Biochemist: How does a binder grip a site that mixes glycine-rich loops, positive charges and nonpolar patches? The target is cobalt-precorrin-6x reductase from Lentilactobacillus: MMEASLTEDVPYIRYEREEIPEQGQFLKVVKSIEDAIKLLEDNQDQVYLSTGSKTAPDFASVLGVERLHVRVLPTTNVLEKLTDAGFQANQIDALQGPFTTALNMELFKRSGAQVVITKASGTQGGVQEKIAACEQLGILCIVVERPQLNYPVVCSDVHSLLER

The starting 78-residue minibinder is: SSFKLYYDDDQDAEDMADFVGLKLKSQRRLFKQFIAMLEQNEDIYEGNRDKMNEALNDFIEYLKDNAGKFALLDSSLQ

Structural biologist: Polar groups need partners to replace the water they lose, and nonpolar surfaces need a close fit. Every structure and outcome here is computed, not measured.

Biochemist: Do tyrosine 6 to leucine and aspartate 12 to asparagine make a weaker binder?

Structural biologist: Yes, much weaker, as modelled. In the binder's first loop, Tyr6 lies against target Gln96 through Pro98, and Asp12 pairs with target Lys119. The variant cannot be placed reliably, and either replacement could be responsible.

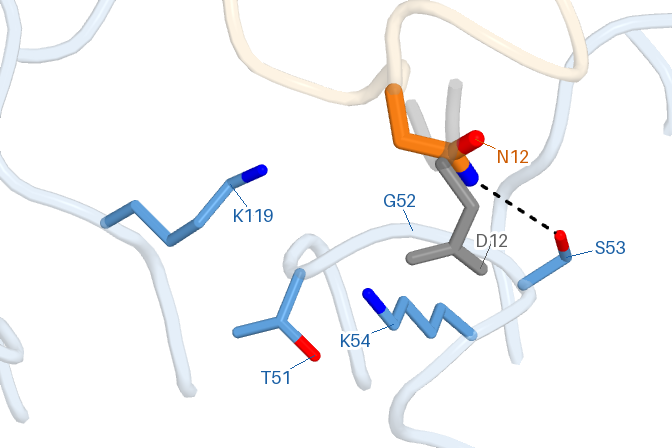
Aspartate 12 to asparagine, old side chain gray and new orange, with target Ser53 and Lys119 blue. Here and below, any dashes link polar atoms that lie close in one sampled model; the discussion ignores those that don't recur across predictions.

Biochemist: Do tyrosine 6 to leucine, glutamate 42 to arginine and glycine 47 to lysine help or harm?

Structural biologist: They greatly harm predicted binding. Binder loop residues Glu42 and Gly47 sit by target Gly122 and Thr123. Added positive charge may suit this site poorly, but no dependable arrangement emerges.

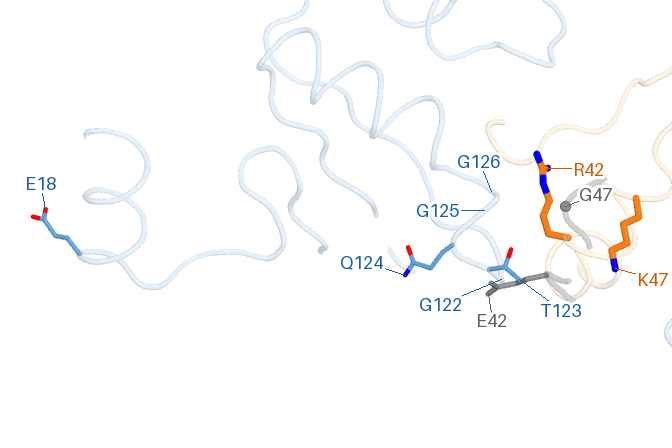
Glutamate 42 to arginine and glycine 47 to lysine, near target Gly122 and Thr123.

Biochemist: Do aspartate 15 to asparagine, glutamate 39 to glycine and glutamate 42 to valine strengthen binding?

Structural biologist: No, predicted binding weakens sharply, and placement becomes uncertain. Three carboxylates disappear, including binder Asp15, which hydrogen-bonds to target Ser53, and binder Glu39, which pairs with target Arg146.

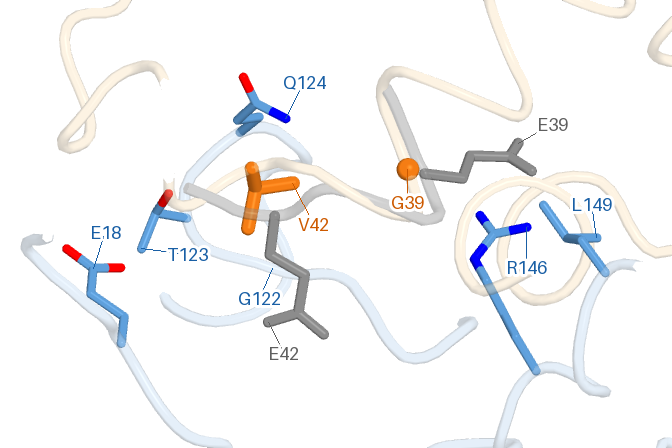
Glutamate 42 to valine and glutamate 39 to glycine, overlaid on the earlier pose near target Gly122 and Arg146.

Biochemist: Are glutamine 40 to alanine, isoleucine 44 to glycine and glutamate 46 to glycine likely to hurt?

Structural biologist: No, the predicted interaction stays about the same. Binder position 40 trades target Leu149 for Tyr151, and the two loop residues have little contact to lose. The starting design remains the incumbent.

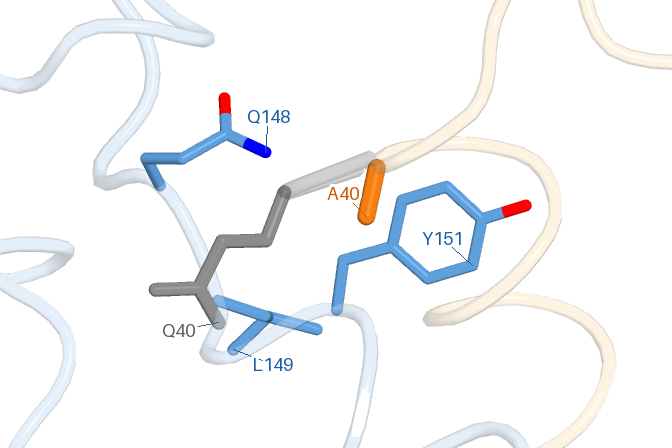
Glutamine 40 to alanine, with target Leu149 and Tyr151.

Biochemist: Do glutamine 11 to aspartate, leucine 30 to glutamate and methionine 37 to threonine weaken binding?

Structural biologist: It is predicted stronger, in fact, and this becomes the incumbent. Binder positions 11 and 37 still touch target Leu73 and Val158, respectively, while 30 has no lasting partner. Extra negative charge may complement the site, though the contacts single out no cause.

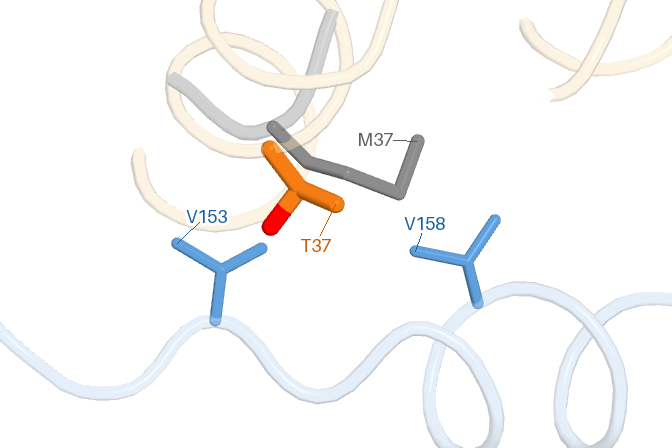
Methionine 37 to threonine, beside target Val158.

Biochemist: Tell me whether leucine 5 to valine, tyrosine 6 to arginine and aspartate 10 to glutamate help or harm.

Structural biologist: They harm modelled binding badly. Binder position 6 loses its backbone hydrogen bond to target Gln96. Binder Glu10 keeps its salt bridges but loses hydrogen bonds to target Ser50 and Thr118, suggesting that length matters alongside charge.

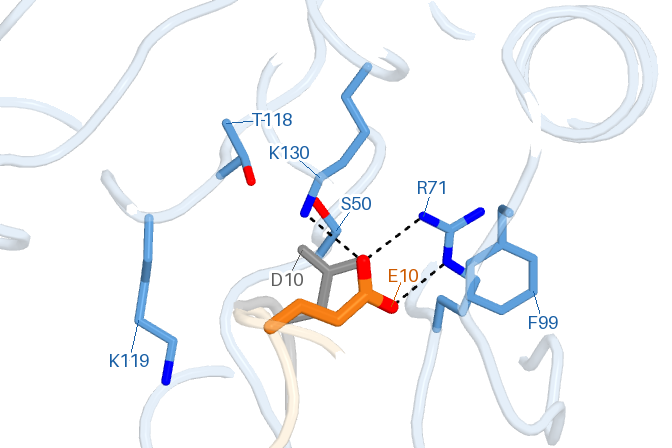
Aspartate 10 to glutamate, among target Ser50, Thr118 and Lys130.

Biochemist: Do aspartate 8 to histidine, aspartate 15 to asparagine and aspartate 18 to serine improve on the incumbent?

Structural biologist: No, computed binding falls steeply. These aspartates engage target Lys130, Ser53 and Asn77, respectively. Their replacements keep no lasting contacts, and the binder shifts.

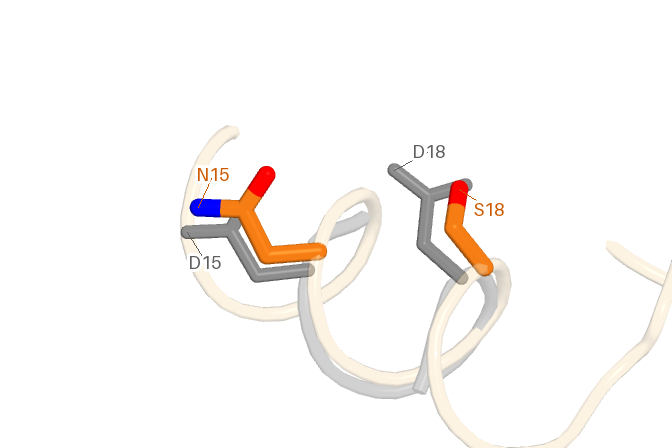
Aspartate 15 to asparagine and aspartate 18 to serine, with the old binder overlaid on the new pose.

Biochemist: Would glutamate 42 to methionine, tyrosine 45 to phenylalanine and arginine 49 to histidine hurt?

Structural biologist: No, expected binding is similar, and the incumbent stays. Binder position 49 gives up a salt bridge with target Glu129 but hydrogen-bonds to target Gln124. Binder Phe45 settles against target Leu162, perhaps offsetting losses elsewhere.

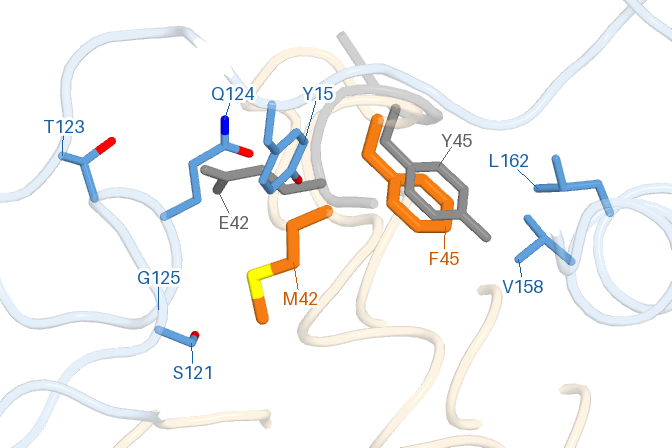
Glutamate 42 to methionine and tyrosine 45 to phenylalanine, with target Gln124 and Leu162.

Biochemist: Do methionine 16 to leucine, phenylalanine 19 to methionine and arginine 49 to valine make a weaker binder?

Structural biologist: Yes, far weaker in the prediction. The first-helix replacements keep their partners around target Leu73, but valine cannot pair with target Glu129, and binder Tyr6 loses target Gln96.

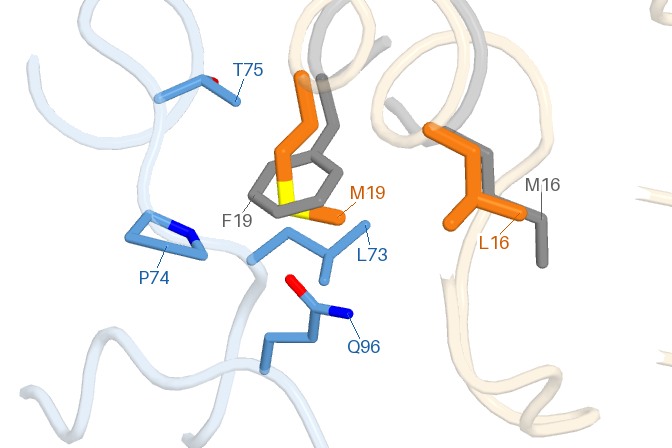
Phenylalanine 19 to methionine and methionine 16 to leucine, against target Leu73 and Pro74.

Biochemist: Do aspartate 9 to proline and glutamine 40 to alanine help or harm?

Structural biologist: They help predicted binding, and both carry forward. Binder Pro9 loses hydrogen bonds to target Ser121 and Gly125 but keeps one to Arg146, while binder Ala40 only grazes target Leu149. New hydrogen bonds elsewhere, to target Lys119 and Gln124, may explain the gain.

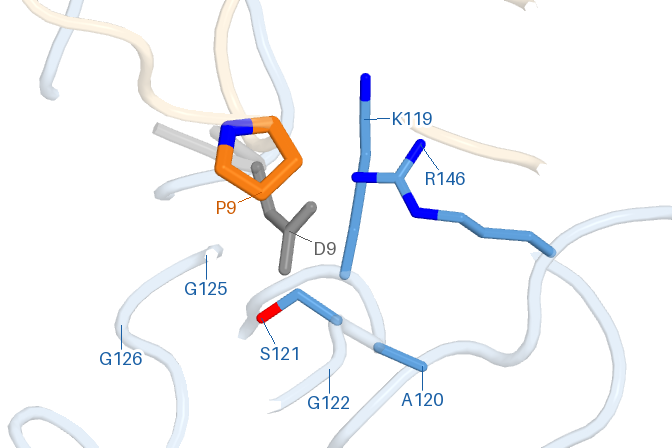
Aspartate 9 to proline, among target Ser121, Gly125 and Arg146.

Biochemist: Do aspartate 12 to glycine and arginine 49 to glutamate bring stronger binding?

Structural biologist: No, modelled binding weakens. Glycine forfeits the aspartate's bonds to target Ser53, Lys54 and Lys119, and the charge reversal removes the salt bridge to target Glu129.

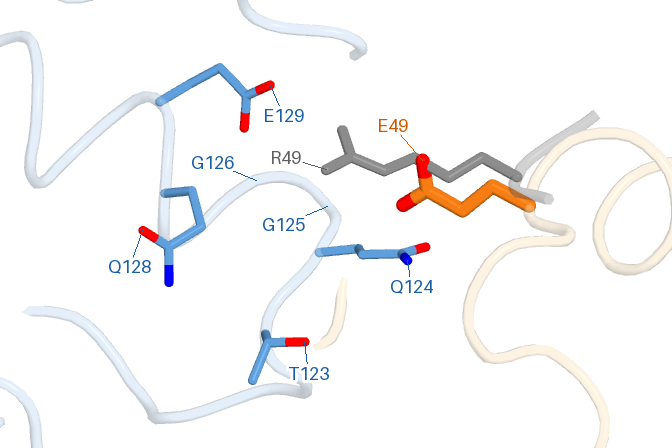
Arginine 49 to glutamate, near target Gln124 and Glu129.

Biochemist: Are aspartate 11 to phenylalanine, alanine 40 to tryptophan and glutamate 42 to tyrosine likely to hurt?

Structural biologist: Yes, severely, by prediction. The incumbent's residues lie by target Leu73, Leu149 and Gly122, respectively. Three bulky rings might crowd the interface, but there is no reliable placement to confirm that.

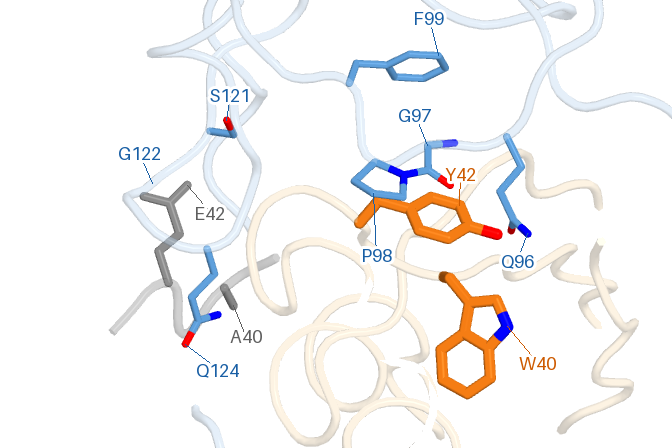
Glutamate 42 to tyrosine and alanine 40 to tryptophan, overlaid on the earlier pose with target Phe99 and Gly122.

Biochemist: Do tyrosine 6 to phenylalanine, aspartate 15 to serine and arginine 49 to lysine weaken binding?

Structural biologist: Yes, the predicted loss is large. Binder Phe6 keeps the tyrosine's contacts, so the trouble may lie elsewhere: the serine loses target Val78, the lysine misses target Glu129, and binder Asp12 parts from target Lys119.

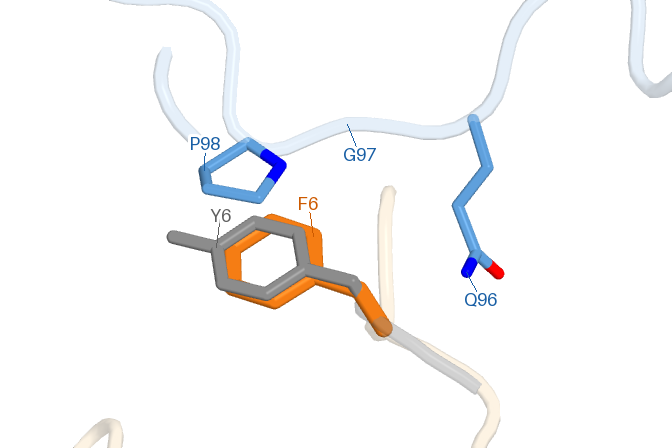
Tyrosine 6 to phenylalanine, against target Gln96, Gly97 and Pro98.

Biochemist: Tell me whether proline 9 to alanine, asparagine 41 to glutamine and asparagine 48 to aspartate help or harm.

Structural biologist: They help computed binding, giving a new incumbent. Alanine has the backbone NH that proline lacks, and the hydrogen bond with target Gly125 returns. Binder Gln41's backbone bonds to target Gln124, while binder Asp48 has no lasting partner. Credit may be shared.

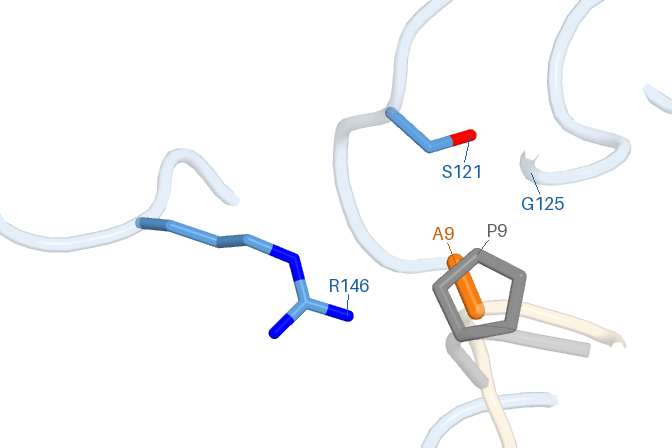
Proline 9 to alanine, with target Gly125 and Arg146.

Biochemist: Do methionine 16 to tyrosine, leucine 38 to histidine and glutamate 42 to lysine strengthen binding?

Structural biologist: No, predicted binding drops sharply. The tyrosine still touches target Leu73, but binder positions 38 and 41 lose backbone bonds to target Gln124, and the lysine loses glutamate's bond to target Gly122.

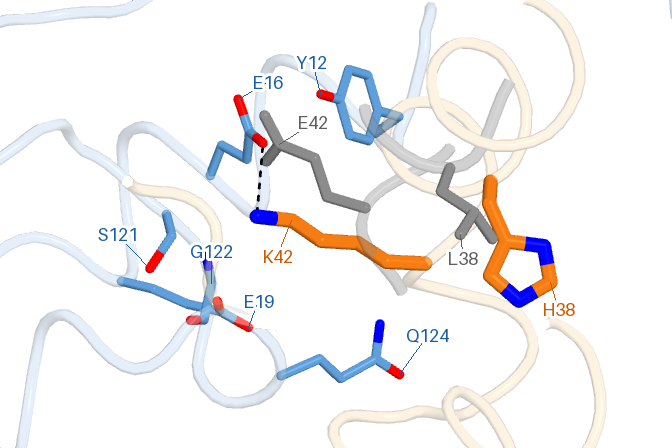
Glutamate 42 to lysine and leucine 38 to histidine, near target Gly122 and Gln124.

Biochemist: Would alanine 9 to valine and methionine 16 to glutamine hurt?

Structural biologist: Yes, a large loss is expected. Valine reaches target Lys119 and Ser121 but loses backbone bonds to Gly125 and Arg146, perhaps because its branching displaces the loop. Glutamine puts a polar side chain against nonpolar target Leu73.

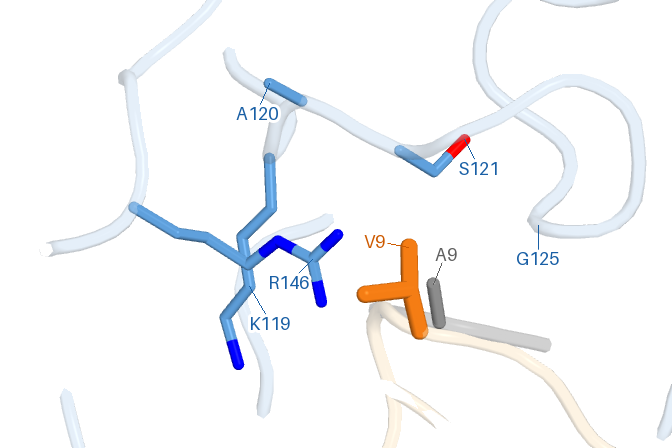
Alanine 9 to valine, among target Lys119, Gly125 and Arg146.

Biochemist: Do phenylalanine 19 to glutamate, aspartate 43 to lysine and arginine 49 to glutamate make a weaker binder?

Structural biologist: Yes, much weaker, as modelled. Binder position 19 hydrogen-bonds to target Gln96 but loses packing against it and Thr75. The other replacements break bonds to target Thr123 and Glu129, and the binder moves.

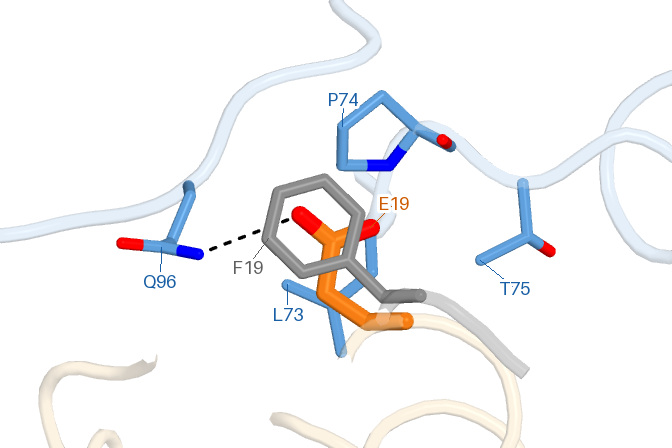
Phenylalanine 19 to glutamate, with target Pro74, Thr75 and Gln96.

Biochemist: Do alanine 9 to valine, aspartate 18 to glutamine and glutamate 30 to proline help or harm?

Structural biologist: They harm predicted binding. The glutamine adds hydrogen bonds to target Thr75 and Thr76, but valine again loses target Arg146. Proline has no lasting contact and may disturb the binder's second helix.

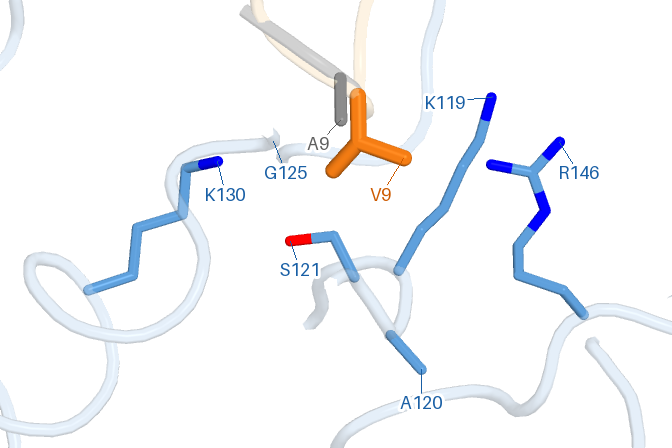
Alanine 9 to valine, near target Ser121, Gly125 and Arg146.

Biochemist: Which design is best overall?

Structural biologist: The incumbent, predicted to bind far better than the start, carries Ala9, Asp11, Glu30, Thr37, Ala40, Gln41 and Asp48: SSFKLYYDADDDAEDMADFVGLKLKSQRREFKQFIATLEAQEDIYEGDRDKMNEALNDFIEYLKDNAGKFALLDSSLQ

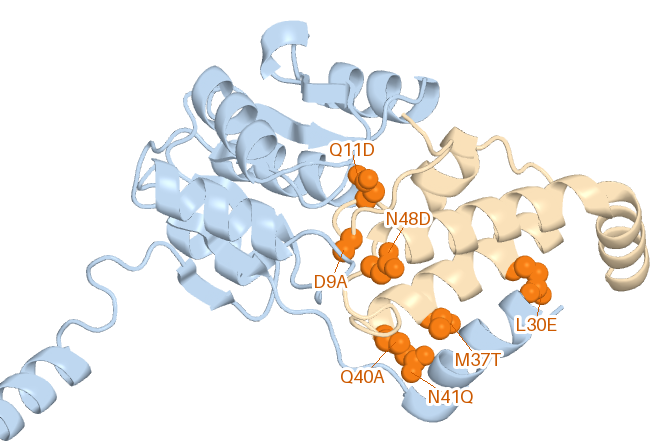
The final complex, target pale blue and binder pale orange, with changed side chains as orange spheres.

Biochemist: What does this target want from a binder?

Structural biologist: The predictions favor short carboxylates along the binder's first loop and helix: Asp8 and Asp10 for target Lys130, Asp12 for target Lys119, and Asp15 for target Ser53. Small alanine at binder position 9 allows backbone bonds to target Gly125 and Arg146. Binder Tyr6, Met16 and Phe19 supply aromatic and nonpolar packing around target Pro98, Leu73 and Pro74.

Farther along, binder residues 41 to 43 hydrogen-bond to the target's Gly122 to Gln124 loop, and binder Glu39 and Arg49 pair with target Arg146 and Glu129, although methionine at 42 and histidine at 49 are tolerated in one combination.

Because replacements come in groups, individual lessons are inferences. The predictions disfavor designs that remove or lengthen those aspartates, put valine at 9, place positive charge at 42 or 43, or reverse the charge at 49.